User: A phenylalanine sits among isoleucines and a leucine on the strands of my target, the chloroplast ATP synthase epsilon chain from Bryopsidales. A helical minibinder faces that patch.

Target: MILNFRVITPYCVFLEDQADEILLSTNTGQIGILSKHAPLITSLDVGVFFFRMKSNNWNSIAIMGGFAIVKNDNIIILANEAESFDTIDLQEAKLDFENAKQKFIEATNIKQRVSANFELKRAKARYEVKISK

Starting binder: DALEELDEIDASDDLAELVEGYLALLKRLQRRPRRRLRGRDRRNFDEWFDFLMEIAREIIRAFKGGEGDEEELRRMKDQLRQRVAFLIRKFAAR

Predicted complex (target, then binder):
Amino acid sequence: MILNFRVITPYCVFLEDQADEILLSTNTGQIGILSKHAPLITSLDVGVFFFRMKSNNWNSIAIMGGFAIVKNDNIIILANEAESFDTIDLQEAKLDFENAKQKFIEATNIKQRVSANFELKRAKARYEVKISK
Amino acid sequence: DALEELDEIDASDDLAELVEGYLALLKRLQRRPRRRLRGRDRRNFDEWFDFLMEIAREIIRAFKGGEGDEEELRRMKDQLRQRVAFLIRKFAAR
């Protein structure tokens, strides 16, 4: 049984592919989607979107929040931003992640903490995409 | 102007009424730029708006039906608002 999915940003269709299994990063945890999943619309957290055919290793992309629409074995991801393995530089992602951690530690007010938390999640997702292959 | 309208919509205490305002605004934002698009660009633009409108309708339906977690519905509303504000900035400057 095959899932069809598209990752759509405000600018383009970022990725269109097939999978047996998809993992979504939501604000309450990770959700697995298999064939014949009940209809679902949910918000997505900043994190990693995983997909694969059953016998294969996981493929991953970084998603900077958005929505998932699951219906009739079709999945639409409306991503605010998306980044693929190939476009992320490992050394840059590692440095960005370390810098974001430091900024999070240094945040002193609510506005700085919210911004630093978003940047930390973003940097972590980008780094996780590079190290998960 | 359109950002002021967004702020006026945000003033509602009723989640369904608020999101219905977003839905109406999305329909208006779609009309003008759509006329200038052709082929693949127009199809992508229409599909993008169709999905956002579907999300808006689902939030309204779930809230009116007493379904789901209200906190989750409000998180979805906040993300929808961010996307609407982005579209206003992108298209209302024309």
């Amino acid at each position: 049984m095959i899932l069809n999915f598209r990752v759509i940003t405000p600018y383009c269709v970022f990725l269109e592919d097939q999978a047996d299994e998809i993992l979504l990063s939501t604000n309450t945890g990770q959700i697995g989607i298999l064939s014949k999943h009940a209809p679902l619309i949910t918000s997505l957290d900043v994190g990693v979107f995983f997909f694969r055919m059953k016998s294969n290793n996981w493929n991953s992309i970084a998603i900077m929040g958005g929505f998932a629409i699951v219906k009739n074995d079709n999945i639409i991801i409306l991503a605010n931003e998306a980044e693929s393995f190939d476009t992320i530089d490992l050394q840059e992602a590692k440095l960005d992640f370390e810098n974001a951690k430091q900024k999070f530690i240094e945040a002193t007010n609510i506005k700085q903490r919210v911004s630093a938390n978003f940047e930390l999640k973003r940097a972590k997702a980008r780094y996780e995409v590079k190290i998960s292959k | 102007d359109a950002l002021e309208e967004l702020d006026e919509i945000d003033a509602s205490d009723d989640l369904a009424e608020l999101v219905e305002g977003y839905l109406a605004l999305l329909k208006r934002l779609q009309r003008r730029p759509r006329r200038r698009l052709r082929g693949r660009d127009r199809r992508n633009f229409d599909e993008w708006f169709d999905f956002l409108m579907e999300i808006a309708r689902e939030i309204i339906r779930a809230f009116k039906g007493g379904e789901g977690d209200e906190e989750e519905l409000r998180r979805m509303k906040d993300q929808l608002r961010q996307r609407v504000a982005f579209l206003i900035r992108k298209f209302a400057a024309r």

Expert: That is the target's Phe67, and the binder meets the site with helices 3 and 4. All structures here are computed, and each change in binding reflects how a model rates the variant's interface, not a measurement. Every round mutates the parent, the best design so far.

User: The first round is Phe51→Ala + Ile55→Met + Arg75→Leu. Phe51 lies against target Ile8, Ile69, Ile76 and Leu78, Ile55 against Phe67 and Ile69, and Arg75 against Asn27. What happens?

Expert: Predicted binding is greatly reduced, and the binder shifts. Ala51 keeps only target Ile8, Met55 moves to Leu78, and Leu75 to Phe67. Losing the ring probably hollows out the hydrophobic contact, though the mutations aren't separated.

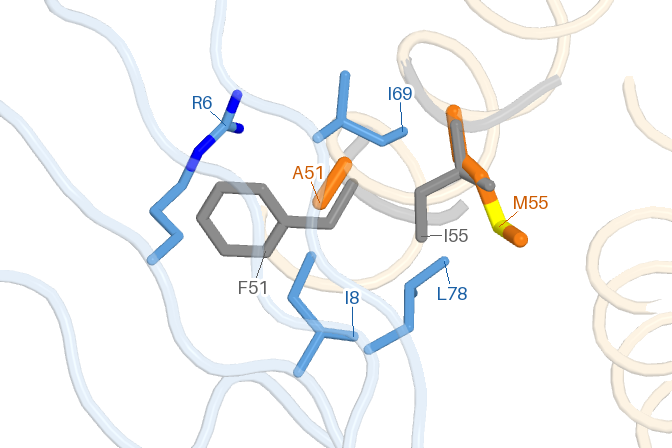
Phe51→Ala + Ile55→Met near target Ile8, Ile69 and Leu78, with old side chains gray, new ones orange and target residues blue. Dashes in these pictures mark polar contacts in a single prediction; only those that persist from model to model count as bonds in the text.

User: What about Leu80→Phe, in helix 4? The leucine only grazes target Phe67.

Expert: It comes out behind in the prediction. The new ring does rest on Phe67, but binder Trp48 loses its hydrogen bond to the backbone of target Thr9. The extra bulk may alter how the helices sit.

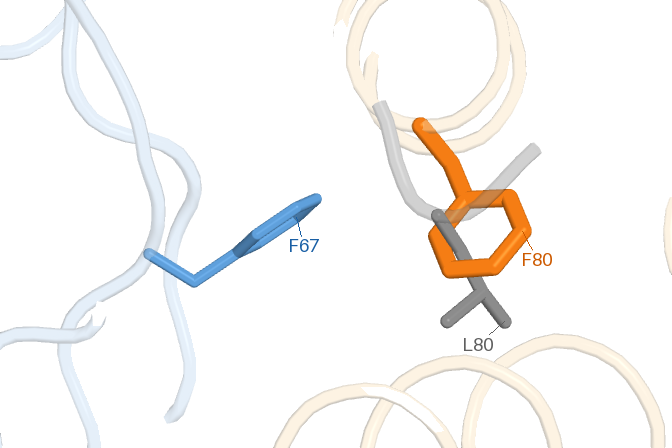
Leu80→Phe beside target Phe67.

User: Next is Glu47→Lys + Glu58→Lys + Glu72→Met. Glu47 forms a salt bridge with target Arg6, Glu58 touches Ile41, and Glu72 hydrogen-bonds to Ser43.

Expert: This falls far behind, with no reliable placement predicted for the binder. Lysine could repel target Arg6, and methionine cannot replace glutamate's hydrogen bond, but any of the mutations might be responsible.

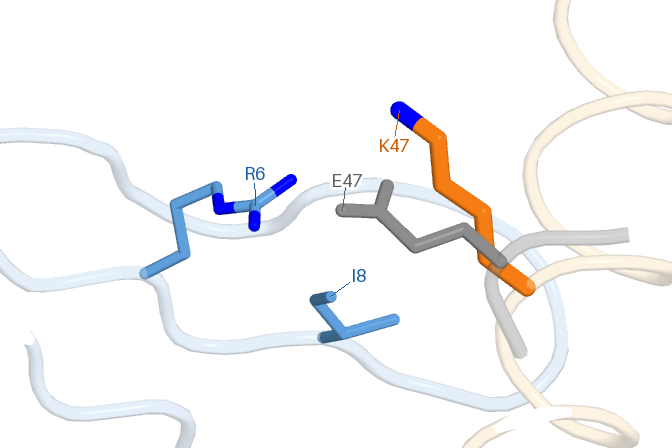
Glu47→Lys with target Arg6 and Ile8.

User: And Phe51→Met + Arg83→Pro + Phe86→Leu? Phe51 covers the hydrophobic patch, Arg83 touches target Pro10 and hydrogen-bonds to Asn80 and the Ala79 backbone, and Phe86 meets Pro10 and Tyr11.

Expert: Predicted binding is essentially unchanged. Met51 still covers target Ile69, Ile76 and Leu78, Leu86 touches Pro10 and Asn80, and Pro83 makes little contact. Methionine seems a workable substitute, and the arginine's bonds look dispensable in this combination.

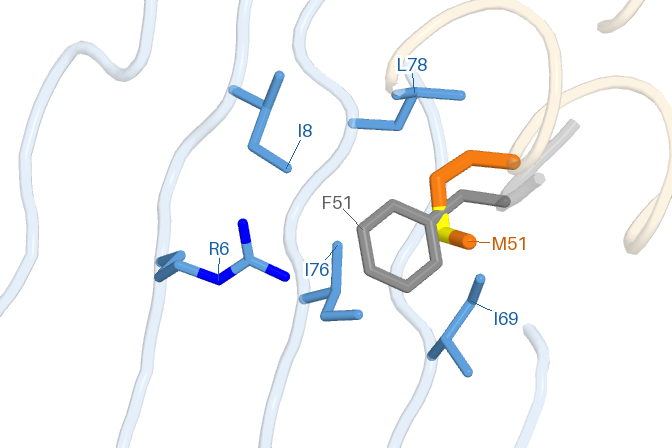
Phe51→Met among target Ile8, Ile69, Ile76 and Leu78.

User: How does Glu72→Asp fare, at the hydrogen bond to target Ser43?

Expert: Predicted binding is sharply reduced. Asp72 hardly reaches Ser43, and binder Gln79 loses its bond to the backbone of target Leu44. The charge is the same, so the shorter reach is the likely cause.

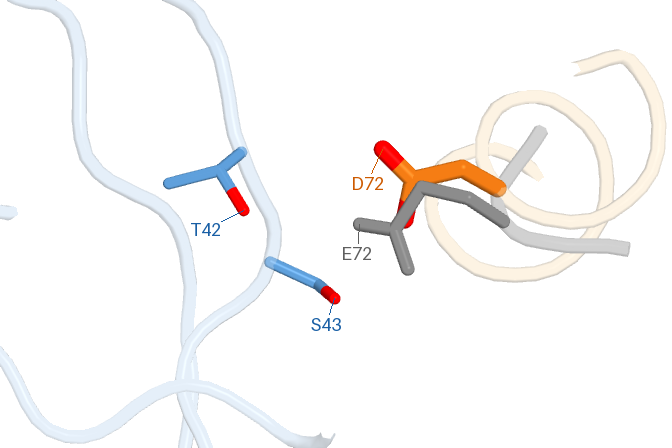
Glu72→Asp near target Thr42 and Ser43.

User: Then Glu47→Phe, replacing the partner of target Arg6?

Expert: The prediction puts it behind. Phe47 finds no lasting contact, so the salt bridge appears to be given up for nothing.

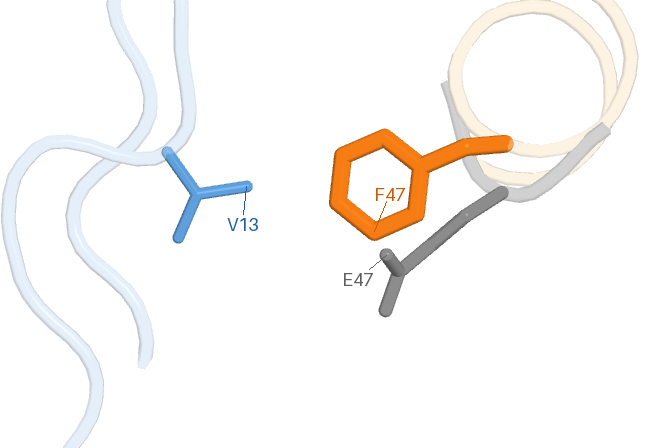
Glu47→Phe with target Val13.

User: Consider Ile55→Phe + Lys90→Glu. Ile55 sits on target Phe67 and Ile69, while Lys90 brushes Pro10 and Tyr11.

Expert: Predicted binding is reduced. Phe55 adds target Leu78, but binder Phe51 loses Ile69, and Glu58 leaves Ile41 for a salt bridge with target Lys71. Glu90 has no stable partner. The ring may crowd its neighbors, though the charge reversal could also matter.

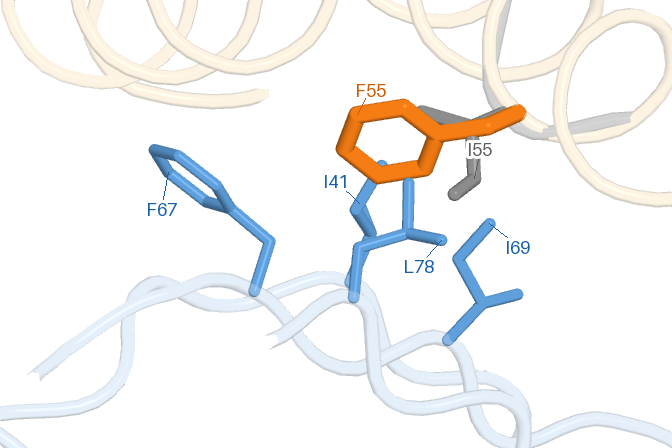
Ile55→Phe among target Ile41, Phe67, Ile69 and Leu78.

User: What does Leu80→Gly do, given the leucine's light contact with target Phe67?

Expert: It comes out far behind in the prediction, and the binder has no dependable position. So small a contact hardly explains that. Glycine destabilizes helices, and the leucine may support the binder's own fold.

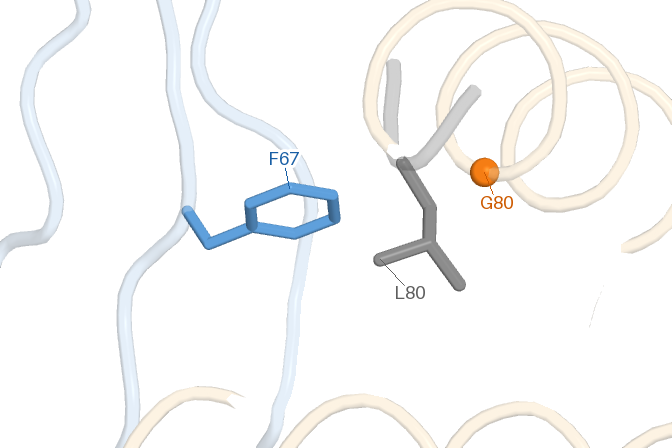
Leu80→Gly, overlaid on the parent's pose, beside target Phe67.

User: And Met76→Val? The methionine spans target Ile41 and Phe67.

Expert: Here predicted binding is reduced. Val76 retains Phe67 but misses Ile41, suggesting that a short, branched side chain cannot bridge them.

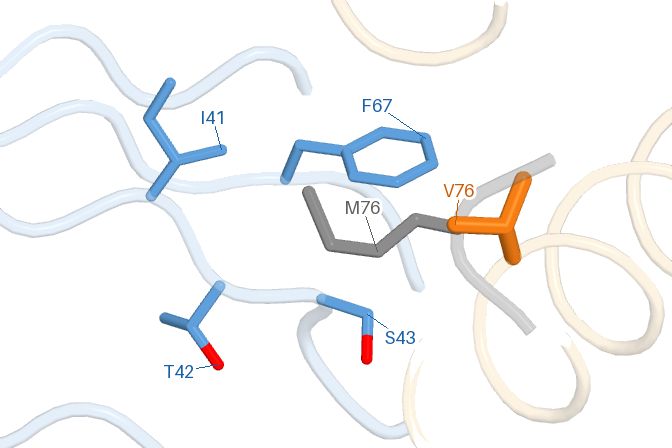
Met76→Val near target Ile41, Thr42, Ser43 and Phe67.

User: Now Asn44→Ala + Glu54→Ile, in helix 3. Asn44 skims target Val13, and Glu54 skims Ile41 and Ile69.

Expert: Predicted binding is improved, and this becomes the parent. Ala44 settles against target Cys12, while Ile54 makes no consistent contact. Binder Trp48 and Ile55 gain target Leu78, although Trp48 loses its Thr9 bond. Removing polar groups beside the patch may let the helix seat better, but neither mutation can be credited alone.

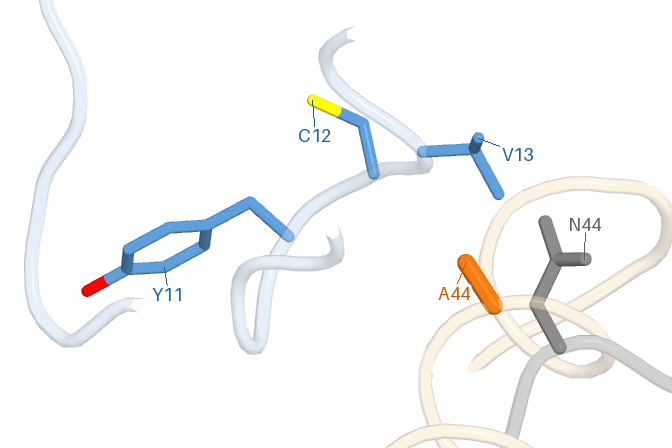
Asn44→Ala near target Tyr11, Cys12 and Val13.

User: What of Glu47→Tyr + Glu58→Trp + Phe86→Ala? Glu47 now touches target Ile8 as well as Arg6, Glu58 meets Ile41, and Phe86 meets Pro10 and Tyr11.

Expert: It comes out about level in the prediction, so the parent stays. Tyr47 hydrogen-bonds to target Arg6 and touches Ile8 and Val13, Trp58 rests on Ile41, and Ala86 loses contact. Gains and losses may cancel.

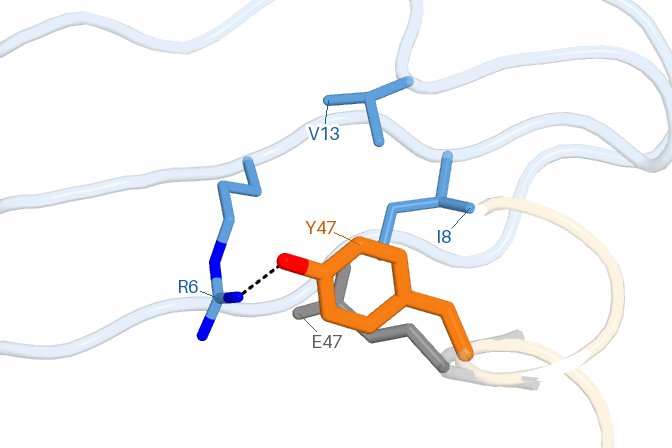
Glu47→Tyr with target Arg6, Ile8 and Val13.

User: And Leu52→Tyr, where the leucine just reaches target Phe67 and Leu78?

Expert: That variant is behind in the prediction. Tyr52 presses against both, so the contacts don't explain the loss. Its bulk or hydroxyl may suit this hydrophobic spot poorly.

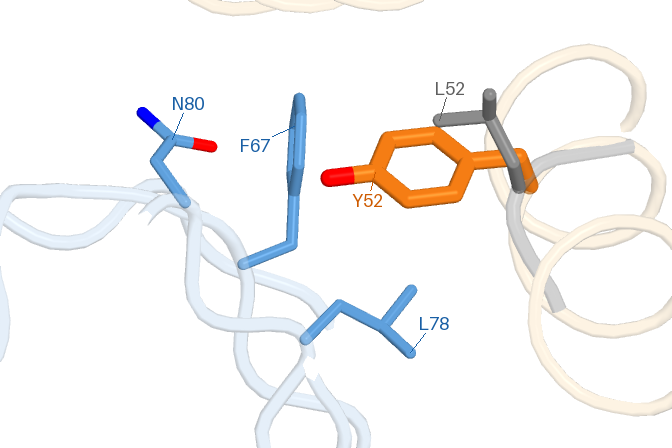
Leu52→Tyr near target Phe67, Leu78 and Asn80.

User: Next comes Phe51→Ala + Gln82→Leu. Phe51 is on the hydrophobic patch, and Gln82 grazes target Asn80.

Expert: Predicted binding is reduced. Ala51 holds only target Leu78, and Leu82 makes no regular contact. As in the first round, alanine probably leaves the patch underfilled, though again it isn't the only mutation.

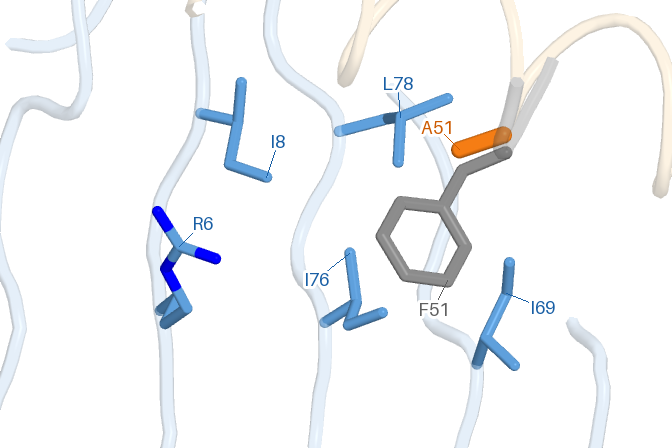
Phe51→Ala facing target Ile8, Ile69, Ile76 and Leu78.

User: What about Glu58→Trp alone, at the contact with target Ile41?

Expert: It comes out ahead in the prediction and is the new parent. Trp58 keeps Ile41, and binder Met76 gains target Thr42. An aromatic ring plausibly suits isoleucine better than a carboxylate does. Its earlier companions, Tyr47 and Ala86, together seem to have offset this benefit.

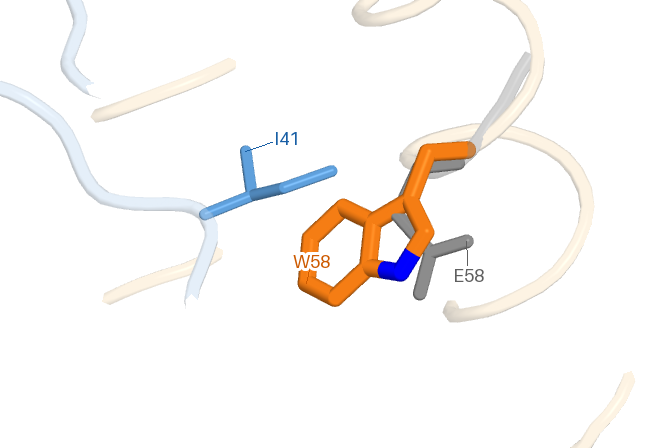
Glu58→Trp beside target Ile41.

User: Then Phe51→Arg, with the ring still on target Ile8, Ile69, Ile76 and Leu78?

Expert: Predicted binding is reduced. Arg51 reaches all but Ile8, just as methionine did, so the likely cost is placing a charge against hydrophobic side chains.

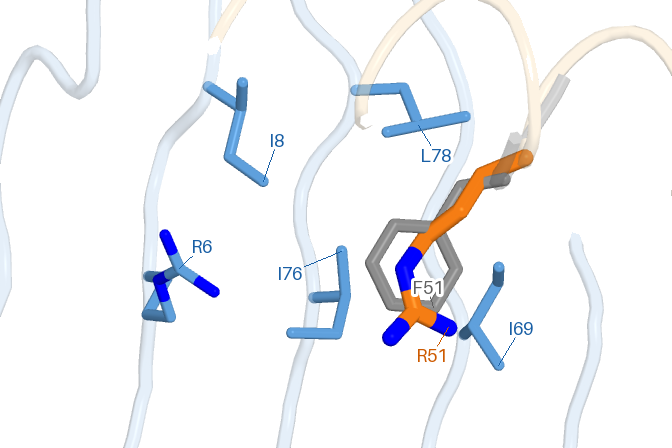
Phe51→Arg among target Ile8, Ile69, Ile76 and Leu78.

User: How about Leu3→Glu + Trp48→Phe + Arg83→Ser? Leu3, in helix 1, is off the interface. Trp48 covers target Ile8, Thr9, Pro10 and Leu78, and Arg83 hydrogen-bonds to Asn80.

Expert: Predicted binding is improved, and all three carry forward. Phe48 keeps those contacts and adds target Ala79, Ser83 still bonds to Asn80, and Glu3 stays clear. Binder Phe45 gains target Pro10, while Glu72 loses its Ser43 bond, so that bond isn't always needed. Smaller side chains may allow a closer fit, though their separate effects are unknown.

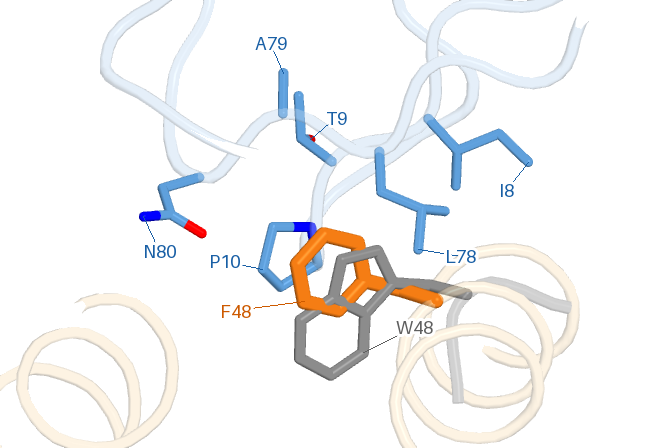
Trp48→Phe among target Ile8, Thr9, Pro10, Leu78 and Ala79.

User: And Phe45→Tyr, at that contact with target Pro10?

Expert: The prediction is about unchanged, and the parent stands. Tyr45 rests on Pro10 too, its hydroxyl apparently adding little.

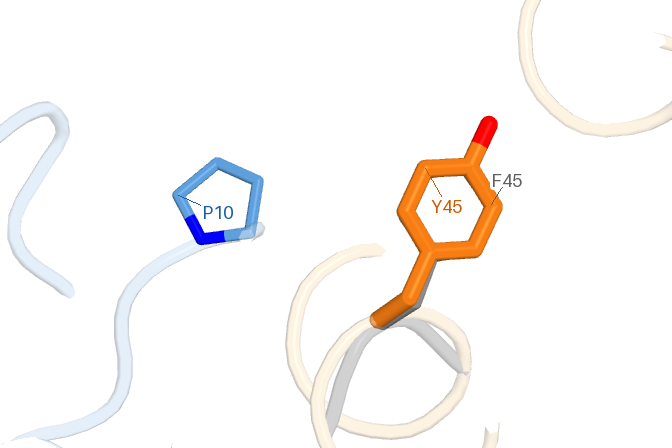
Phe45→Tyr beside target Pro10.

User: What about Phe86→Leu + Leu87→Phe + Lys90→Tyr? Phe86 now lies on target Asn80 and Glu81, Leu87 on Pro10, and Lys90 brushes Tyr11 and Glu81.

Expert: This comes out behind in the prediction. Leu86 touches target Asn80 and Phe118, and Tyr90 meets Tyr11, but Phe87 comes away from Pro10. That loss may outweigh the gains, though no mutation is isolated.

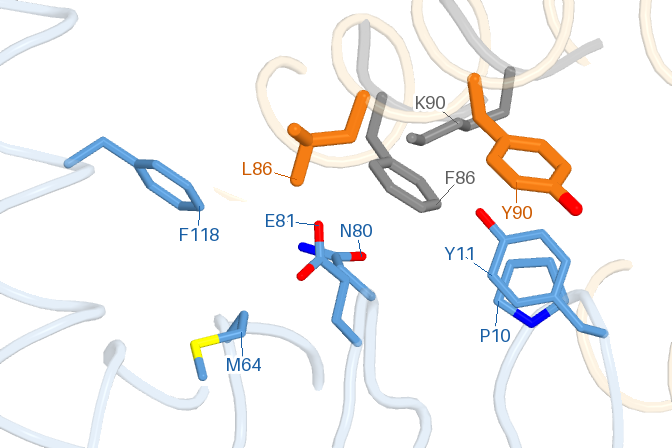
Phe86→Leu + Lys90→Tyr near target Pro10, Tyr11, Asn80 and Phe118.

User: Which design is best overall?

Expert: The one with Leu3→Glu + Asn44→Ala + Trp48→Phe + Glu54→Ile + Glu58→Trp + Arg83→Ser. Its predicted binding is greatly improved over the start, with a confidently modelled interface.

Final binder: DAEEELDEIDASDDLAELVEGYLALLKRLQRRPRRRLRGRDRRAFDEFFDFLMIIARWIIRAFKGGEGDEEELRRMKDQLRQSVAFLIRKFAAR

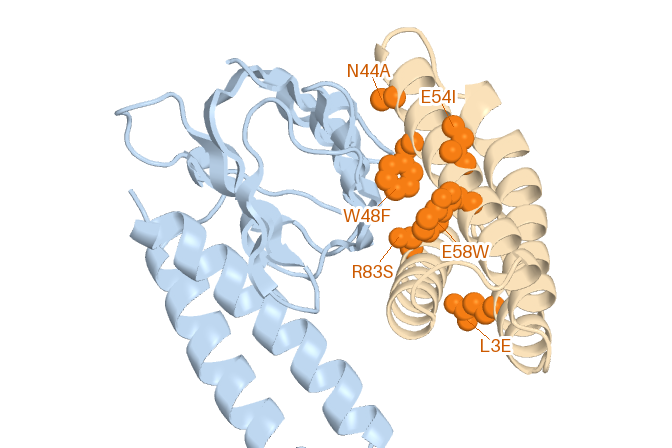
The final complex, target pale blue and binder pale orange, with mutated side chains as orange spheres.

User: So what does this target want?

Expert: The predictions favor well-fitted hydrophobic side chains across its strands. That means binder Phe48 over target Ile8 to Pro10, a large, uncharged residue at 51 over Ile69, Ile76 and Leu78, and Leu52, Ile55 and the long Met76 around Phe67. Tryptophan beats glutamate at binder position 58, although it is not among the final model's steady contacts.

At the edges, they favor binder Glu47 paired with target Arg6, glutamate over aspartate at 72, and Gln79 against target Ser43 and Phe67. Binder Ala44 and Ser83, each introduced with other mutations, fit target Cys12 and Asn80, while Phe45, Leu87 and Phe91 surround Pro10.

In the binder, avoid arginine and probably alanine at 51, phenylalanine at 47, valine at 76, glycine at 80, and aromatic replacements for Leu52 or Leu80. Added contact alone does not reliably improve predicted binding.